# Side-chain replacements in a minibinder against an Austropuccinia psidii protein

The target is the reverse transcriptase RNase H-like domain-containing protein from Austropuccinia psidii MF-1.

Target sequence: MTDFKLPFKLYIYASGDGLGAVLHQVQIINDKPVEGPICFISRQIKPTEARYGSSQKECLCLVWALKKLNYFLEGCLFEVITDCKAFKSLLNMKTPNTYILRWQITIQEYRGNMSIVNKDGNIDPNRSNQCYRSEHNIL

Starting binder sequence: NIRPAPDTPEVRRLLEELGEKAKVLSKKELTREMMRVFKRLFELAGGADLVMIPPSLARQYVRVFGMVIRALSQ

Backbone model:
């Protein structure tokens, strides 16, 4: 039985060789919040993706993970944990090219339930439309 | 296409070794190592699209993943 007041946590990682995501959920066990693992996904970077910059790969990773894990994330609150601050600039770019625009659109579909937190717990709230959330986010 | 990670000595060794490497590898190397371990876990789970963490591995997994996250946050 899932307590929907406690969000999923989606950790994303991109490298020159691959994309990875780890999904955890906080559950109440003995009246205490306990973060537990749900699943993980991984894939290799395609040749056409190898030239992307690090922030583009991180954004690609998020989009890929949202699509792959939609079964868990649709309609649920979650935080995205990332070590790349710069990809939020890519999400907010005013004149995106076609593939960046498609990434922005995909991410926008989750914005009501998603917050993006970097690895040190700080997110630039001025650059995060409605995606900024803290660990205390309640919906 | 969803399968649990098998609880075997190889899987436990992979996880434990990842935790030890989190103490010494650079962030870039550790990210690559984590991806390699995940890829191996997919193979050991029979080529699934998504690997669940079974309860028997959850404690080790959470401890090791916490070490990796801490190292990546430095």
């Amino acid at each position: 039985m899932t307590d929907f007041k406690l969000p999923f946590k989606l950790y994303i990682y991109a490298s020159g060789d691959g994309l990875g995501a780890v999904l955890h959920q906080v559950q109440i066990i003995n009246d205490k919040p306990v973060e537990g693992p749900i699943c993980f996904i991984s894939r290799q970077i395609k040749p056409t993706e190898a030239r992307y910059g690090s922030s583009q790969k991180e954004c690609l990773c998020l989009v890929w993970a949202l699509k792959k894990l939609n079964y868990f994330l649709e309609g649920c609150l979650f935080e995205v944990i990332t070590d790349c601050k710069a990809f939020k600039s890519l999400l907010n770019m005013k004149t995106p090219n076609t593939y960046i625009l498609r990434w922005q659109i995909t991410i926008q579909e989750y914005r009501g339930n998603m917050s993006i937190v970097n690895k040190d717990g700080n997110i630039d709230p001025n650059r995060s439309n409605q995606c900024y959330r803290s660990e205390h986010n309640i919906l | 296409n969803i399968r649990p990670a098998p609880d075997t000595p190889e899987v436990r060794r992979l996880l434990e070794e990842l935790g030890e490497k989190a103490k010494v590898l650079s962030k870039k190397e550790l990210t690559r190592e984590m991806m390699r371990v995940f890829k191996r876990l997919f193979e050991l789970a029979g080529g699934a699209d998504l690997v669940m963490i079974p309860p028997s591995l959850a404690r080790q997994y959470v401890r090791v993943f916490g070490m990796v996250i801490r190292a990546l946050s430095q």

All structures and changes in binding described here come from computation, not from experiment.

## The binder's strand and its flanking helices

Trial 1 makes the replacement I53D in a binder loop, where isoleucine rests against target P37 and F40 and shares a backbone hydrogen bond with target I38. Predicted affinity is lower. The variant cannot be placed reliably, but a charged carboxylate probably suits this nonpolar patch poorly. The starting design remains the template, the best design so far, on which each trial builds.

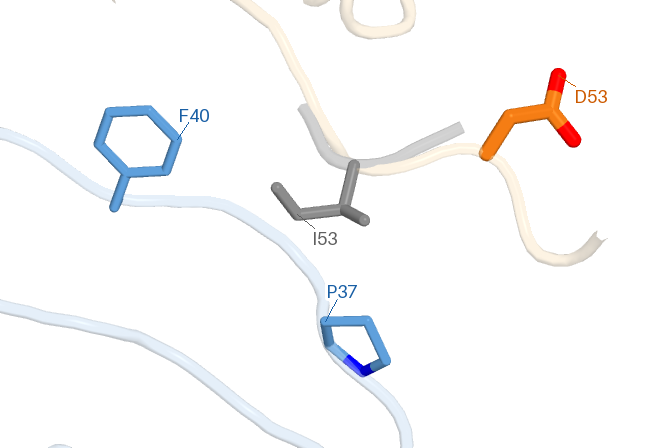
I53D overlaid on the template's pose, with the old side chain gray, the new one orange, and target P37 and F40 blue. Here and below, any dashes link polar atoms that lie close in one sampled model; a bond that most other predictions lack is treated as absent in the text.

Trial 2 combines L41M in binder helix 2 with A58W in helix 3; the old residues contact target F40 and P37, respectively. Predicted affinity is about the same, and neither replacement is kept. M41 still meets target F40, while W58 reaches target M1 as well as P37. Other contacts shift, including a new salt bridge from binder D49 to target K68, without evident net benefit.

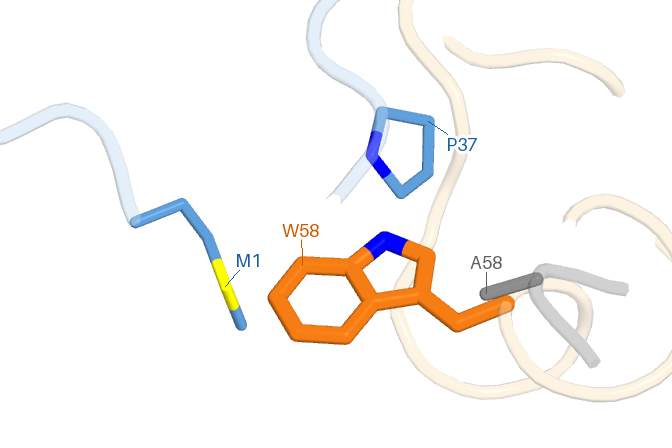
A58W with target M1 and P37.

Trial 3 pairs T31M with M52L. Binder T31 grazes target Y13, A14 and S15, while M52, on the binder's strand, lies against target I38 and C39. The pair is expected neither to help nor to hurt, so the template stands. No dependable structure emerges, leaving the new contacts unknown and the apparent tolerance uncertain.

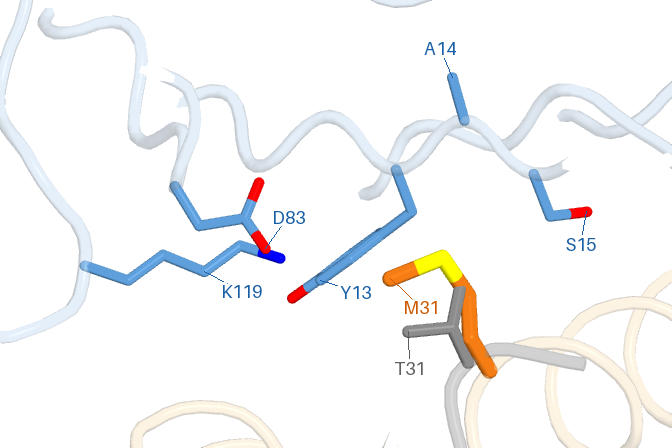
T31M with target Y13, A14, S15, D83 and K119.

Trial 4 introduces M35R and M52Y. Binder M35 sits in helix 2 against target Y13, L19 and G20, and M52 meets target I38 and C39. Together the replacements are predicted to weaken binding, and both are dropped. The variant's placement is uncertain. Either a charge on a largely nonpolar surface or a bulky ring on the strand could be responsible.

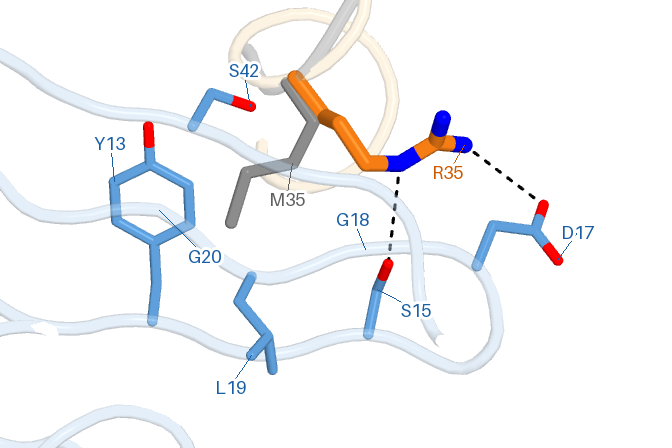
M35R with target Y13, S15, D17, G18, L19, G20 and S42.

Trial 5 tests T31G with V51I. Binder T31 lies at the fringe of target Y13, A14 and S15, whereas V51 both leans on target F40 and pairs with its backbone. Predicted affinity is essentially unchanged, and the template stays. I51 preserves both interactions, and G31 only skims target Y13. Exchanging one branched hydrocarbon for another seems to leave the strand pairing undisturbed.

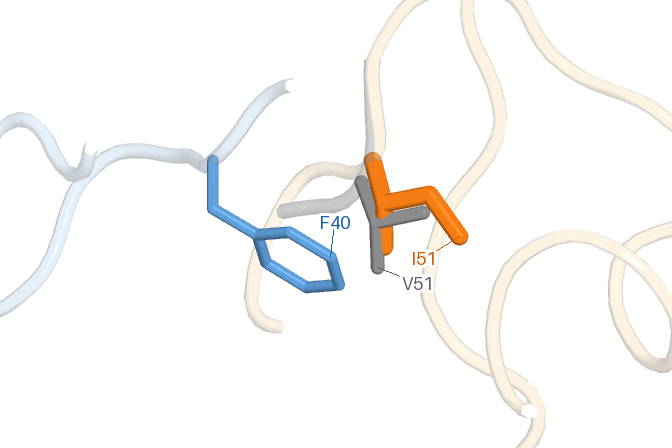
V51I with target F40.

Trial 6 makes M35I alone, changing the binder side chain that covers target Y13, L19 and G20. By the model, the variant is about as likely to bind, and it is not adopted. Isoleucine contacts target Y13, A14, G18 and L19, suggesting that a different nonpolar shape can cover much the same patch.

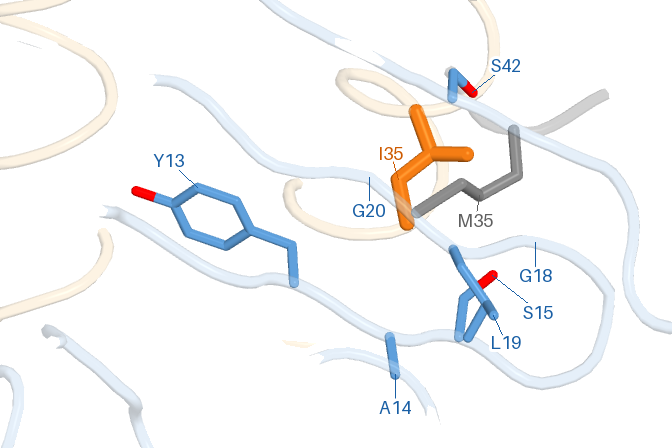
M35I with target Y13, A14, S15, G18, L19, G20 and S42.

Trial 7 applies V51M to the binder strand residue paired with target F40. Little change in affinity is expected, so valine stays. Methionine retains both the packing and the backbone hydrogen bond. Since that bond uses no side-chain atoms, it plausibly helps explain why valine, isoleucine and methionine all serve here.

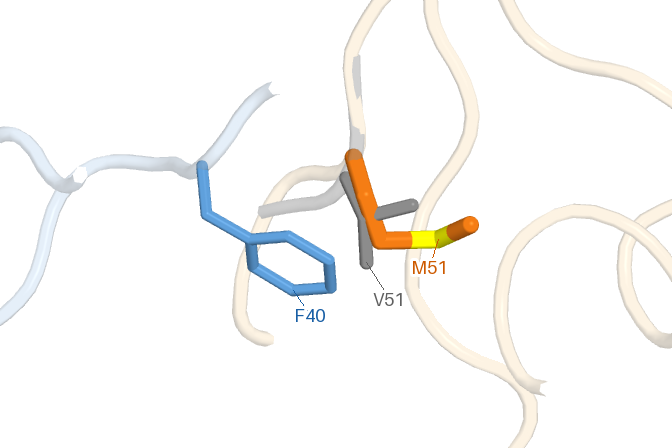
V51M with target F40.

## The helical face against the target's sheet

Trial 8 introduces K39R and F42K in binder helix 2. K39 lightly touches target Q44, and F42 lies across target F40, I41 and S42. Predicted affinity is much higher, and both replacements enter the template. K42 hydrogen-bonds to the backbone of target S42, while R39 only brushes target S42 and Q44. Elsewhere, binder M52 trades target C39 for F72, and binder Y61 gains target V22. Lysine may offer an exposed backbone carbonyl the partner that phenylalanine cannot, although this trial does not separate the two replacements.

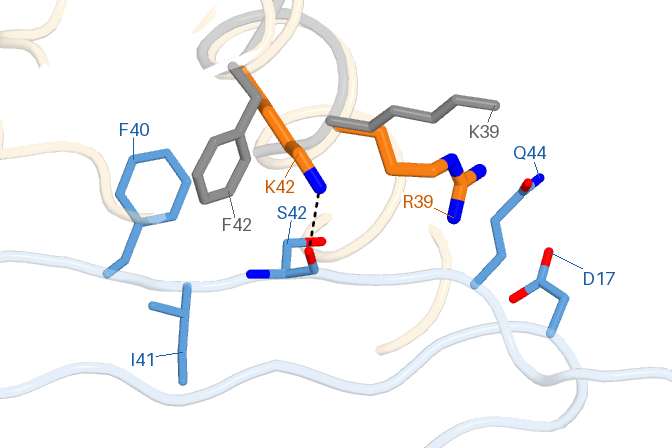
F42K and K39R with target D17, F40, I41, S42 and Q44.

Trial 9 combines R32S and R70E. In the template, these binder arginines make only glancing contact with target S15 and N126, respectively. The pair is predicted to leave binding much as it is and is not retained. S32 stays just within reach of target S15, and E70 has no lasting partner. Both positions appear peripheral, even though R32 forms a salt bridge with target D17 in the starting design.

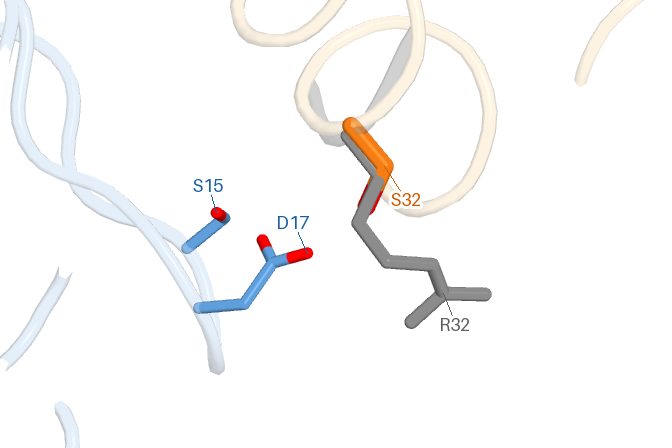
R32S with target S15 and D17.

Trial 10 makes F65M in binder helix 3, where the ring contacts target Y11, Y13, V22 and H24. The replacement is expected to enhance affinity and joins the template. M65 itself only grazes target V22 and H24. However, binder F38 gains target S42, and binder K42 and Y61 settle against target F40, while Y61 leaves target V22 and H24 and binder I69 leaves target Y13. A slimmer, more flexible side chain may let the helices seat better around F40.

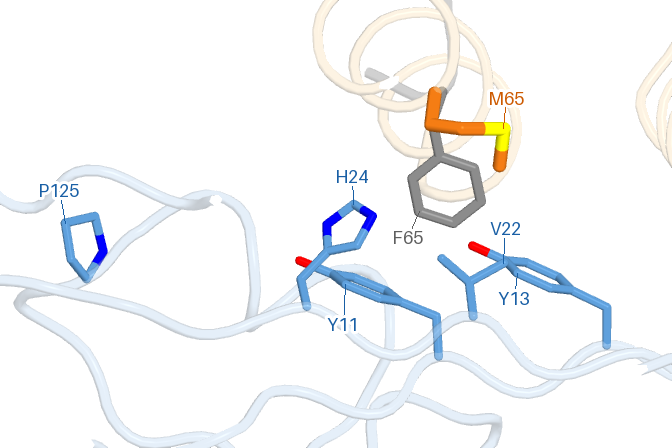
F65M with target Y11, Y13, V22, H24 and P125.

## Around the target strand bearing P37 and F40

Trial 11 tests L50M on the binder's strand, where leucine nestles among target C39, I41 and L69. Predicted affinity is similar, and leucine is retained. Methionine keeps those partners and adds target F72, while binder M52 regains target C39. Leucine probably covers this hydrophobic patch well enough that extra reach adds little.

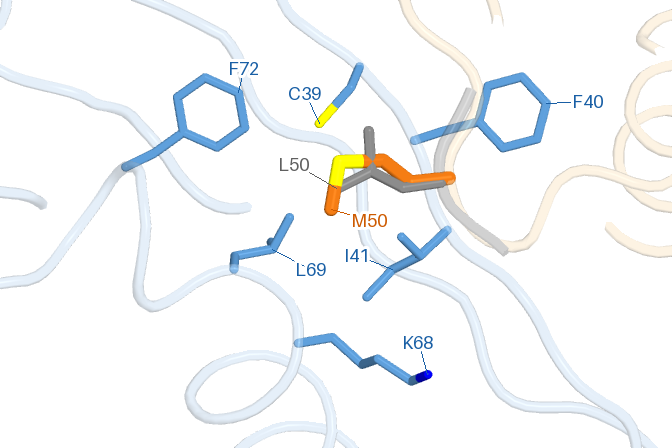
L50M with target C39, F40, I41, K68, L69 and F72.

Trial 12 pairs L41V with M65Q. Binder L41 rests on target F40, and M65 lightly touches target V22 and H24. This variant is less likely to bind, by the model, and is set aside. V41 still meets F40, and Q65 skims target Y13, V22 and H24, but the packing that binder F38, K42 and Y61 gain in trial 10 disappears. The shorter valine, the polar glutamine or both may disturb the seating of the helices.

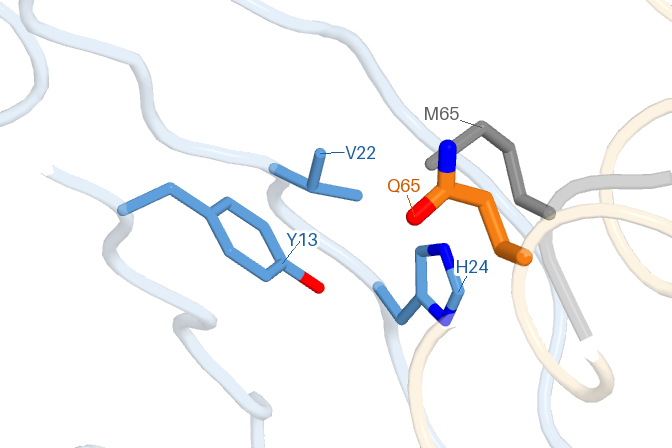
M65Q with target Y13, V22 and H24.

Trial 13 places A58L in binder helix 3, where alanine faces target P37. The replacement is expected to reduce affinity greatly, so alanine stays. Leucine still contacts P37, but the backbone hydrogen bond between binder I53 and target I38 is lost, as is the packing of binder F38 on target S42 and of binder K42 on target F40. Leucine's branched shape may push the neighboring loop away from the target. Size alone is an inadequate explanation, because the larger tryptophan is tolerated in trial 2, albeit alongside L41M and on an earlier template.

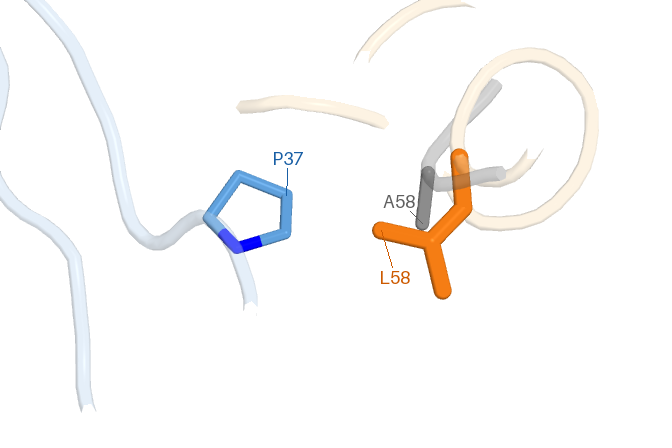
A58L with target P37.

Trial 14 makes K42V, replacing the binder lysine that lies along target F40 and bonds to the backbone of target S42. Predicted affinity is lower, and lysine is kept. Valine makes only faint contact with either residue, and new packing between binder R39 and target Q44 does not make up the difference. The result supports a role for lysine itself, probably through its reach and its hydrogen-bonding amino group.

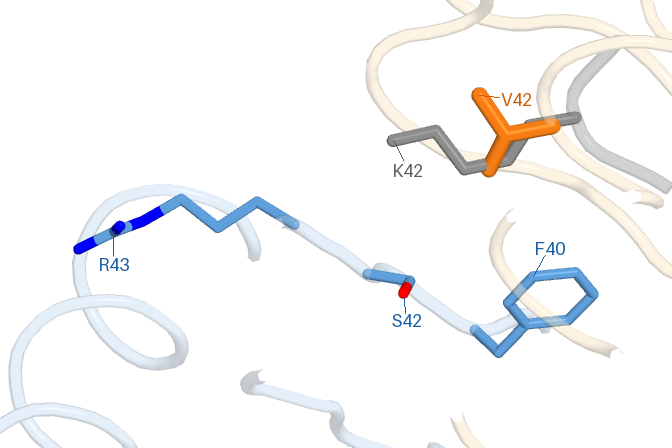
K42V with target F40, S42 and R43.

Trial 15 introduces D49L in the loop before the binder's strand, where aspartate sits at the edge of target I41 and K68. The change is expected to hurt binding and is not carried forward. Leucine brushes only I41, and binder K42 loses its packing against target F40. Aspartate may supply a useful attraction to the positive K68, or simply suit this loop better than a hydrophobic residue does.

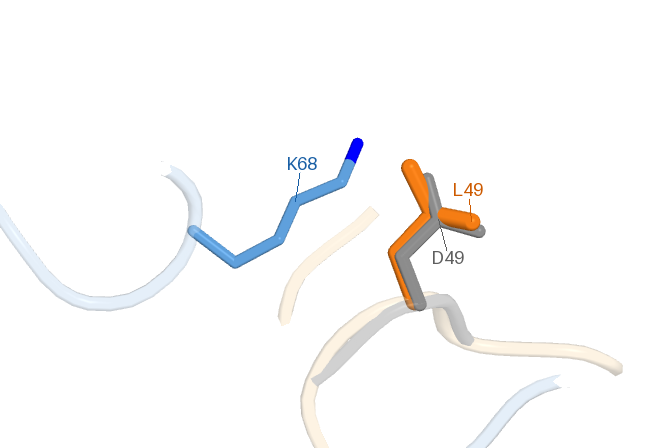
D49L with target K68.

Trial 16 combines F38L and L50I. Binder F38, in helix 2, contacts target V22, F40 and S42, and L50 contacts target C39, I41 and L69. No appreciable change in affinity is predicted, and the template stands. I50 keeps the same partners, whereas L38 retains only F40, and binder K42 shifts its packing from target F40 to S42. Nonpolar character may matter more than exact shape at these two positions.

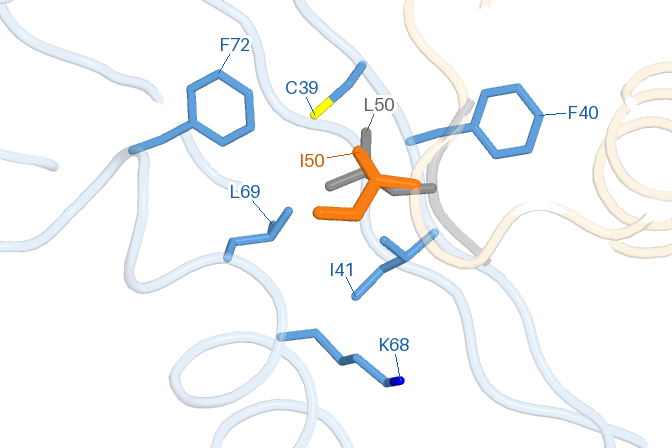
L50I with target C39, F40, I41, K68, L69 and F72.

## The interface as a whole

The best design in the series carries K39R, F42K and F65M, and its predicted affinity is much higher than that of the starting design. Its interface is modelled with confidence.

Final binder sequence: NIRPAPDTPEVRRLLEELGEKAKVLSKKELTREMMRVFRRLKELAGGADLVMIPPSLARQYVRVMGMVIRALSQ

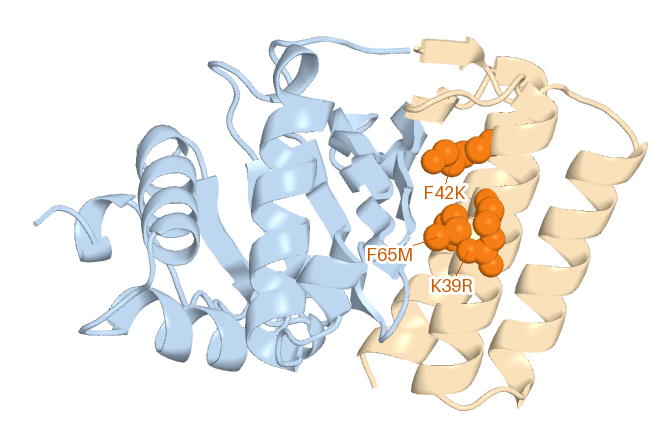
The final complex, with the target pale blue, the binder pale orange, and the side chains from K39R, F42K and F65M as orange spheres.

The predictions favor a binder that pairs its backbone with target F40 and I38, through V51 and I53, and surrounds that pairing with nonpolar side chains. Binder F38, L41, I53, A58, Y61 and V62 cover the region of target P37 and F40. Binder L50 and M52 meet the patch formed by target C39, I41, L69 and F72, while binder M34, M35, I69 and L72 cover target Y11 and Y13. Conservative nonpolar exchanges at binder positions 35, 38, 50 and 51 appear tolerated but bring no predicted gain.

The favored designs have a long hydrogen-bond donor, lysine, at binder position 42, reaching the backbone of target S42; the accompanying R39 is never tested alone. They also have flexible methionine in preference to phenylalanine at 65, and keep aspartate at 49 near target K68. The predictions argue against aspartate at 53, valine at 42, leucine at 49 and especially leucine at 58. They also disfavor M35R with M52Y and L41V with M65Q, though only as pairs.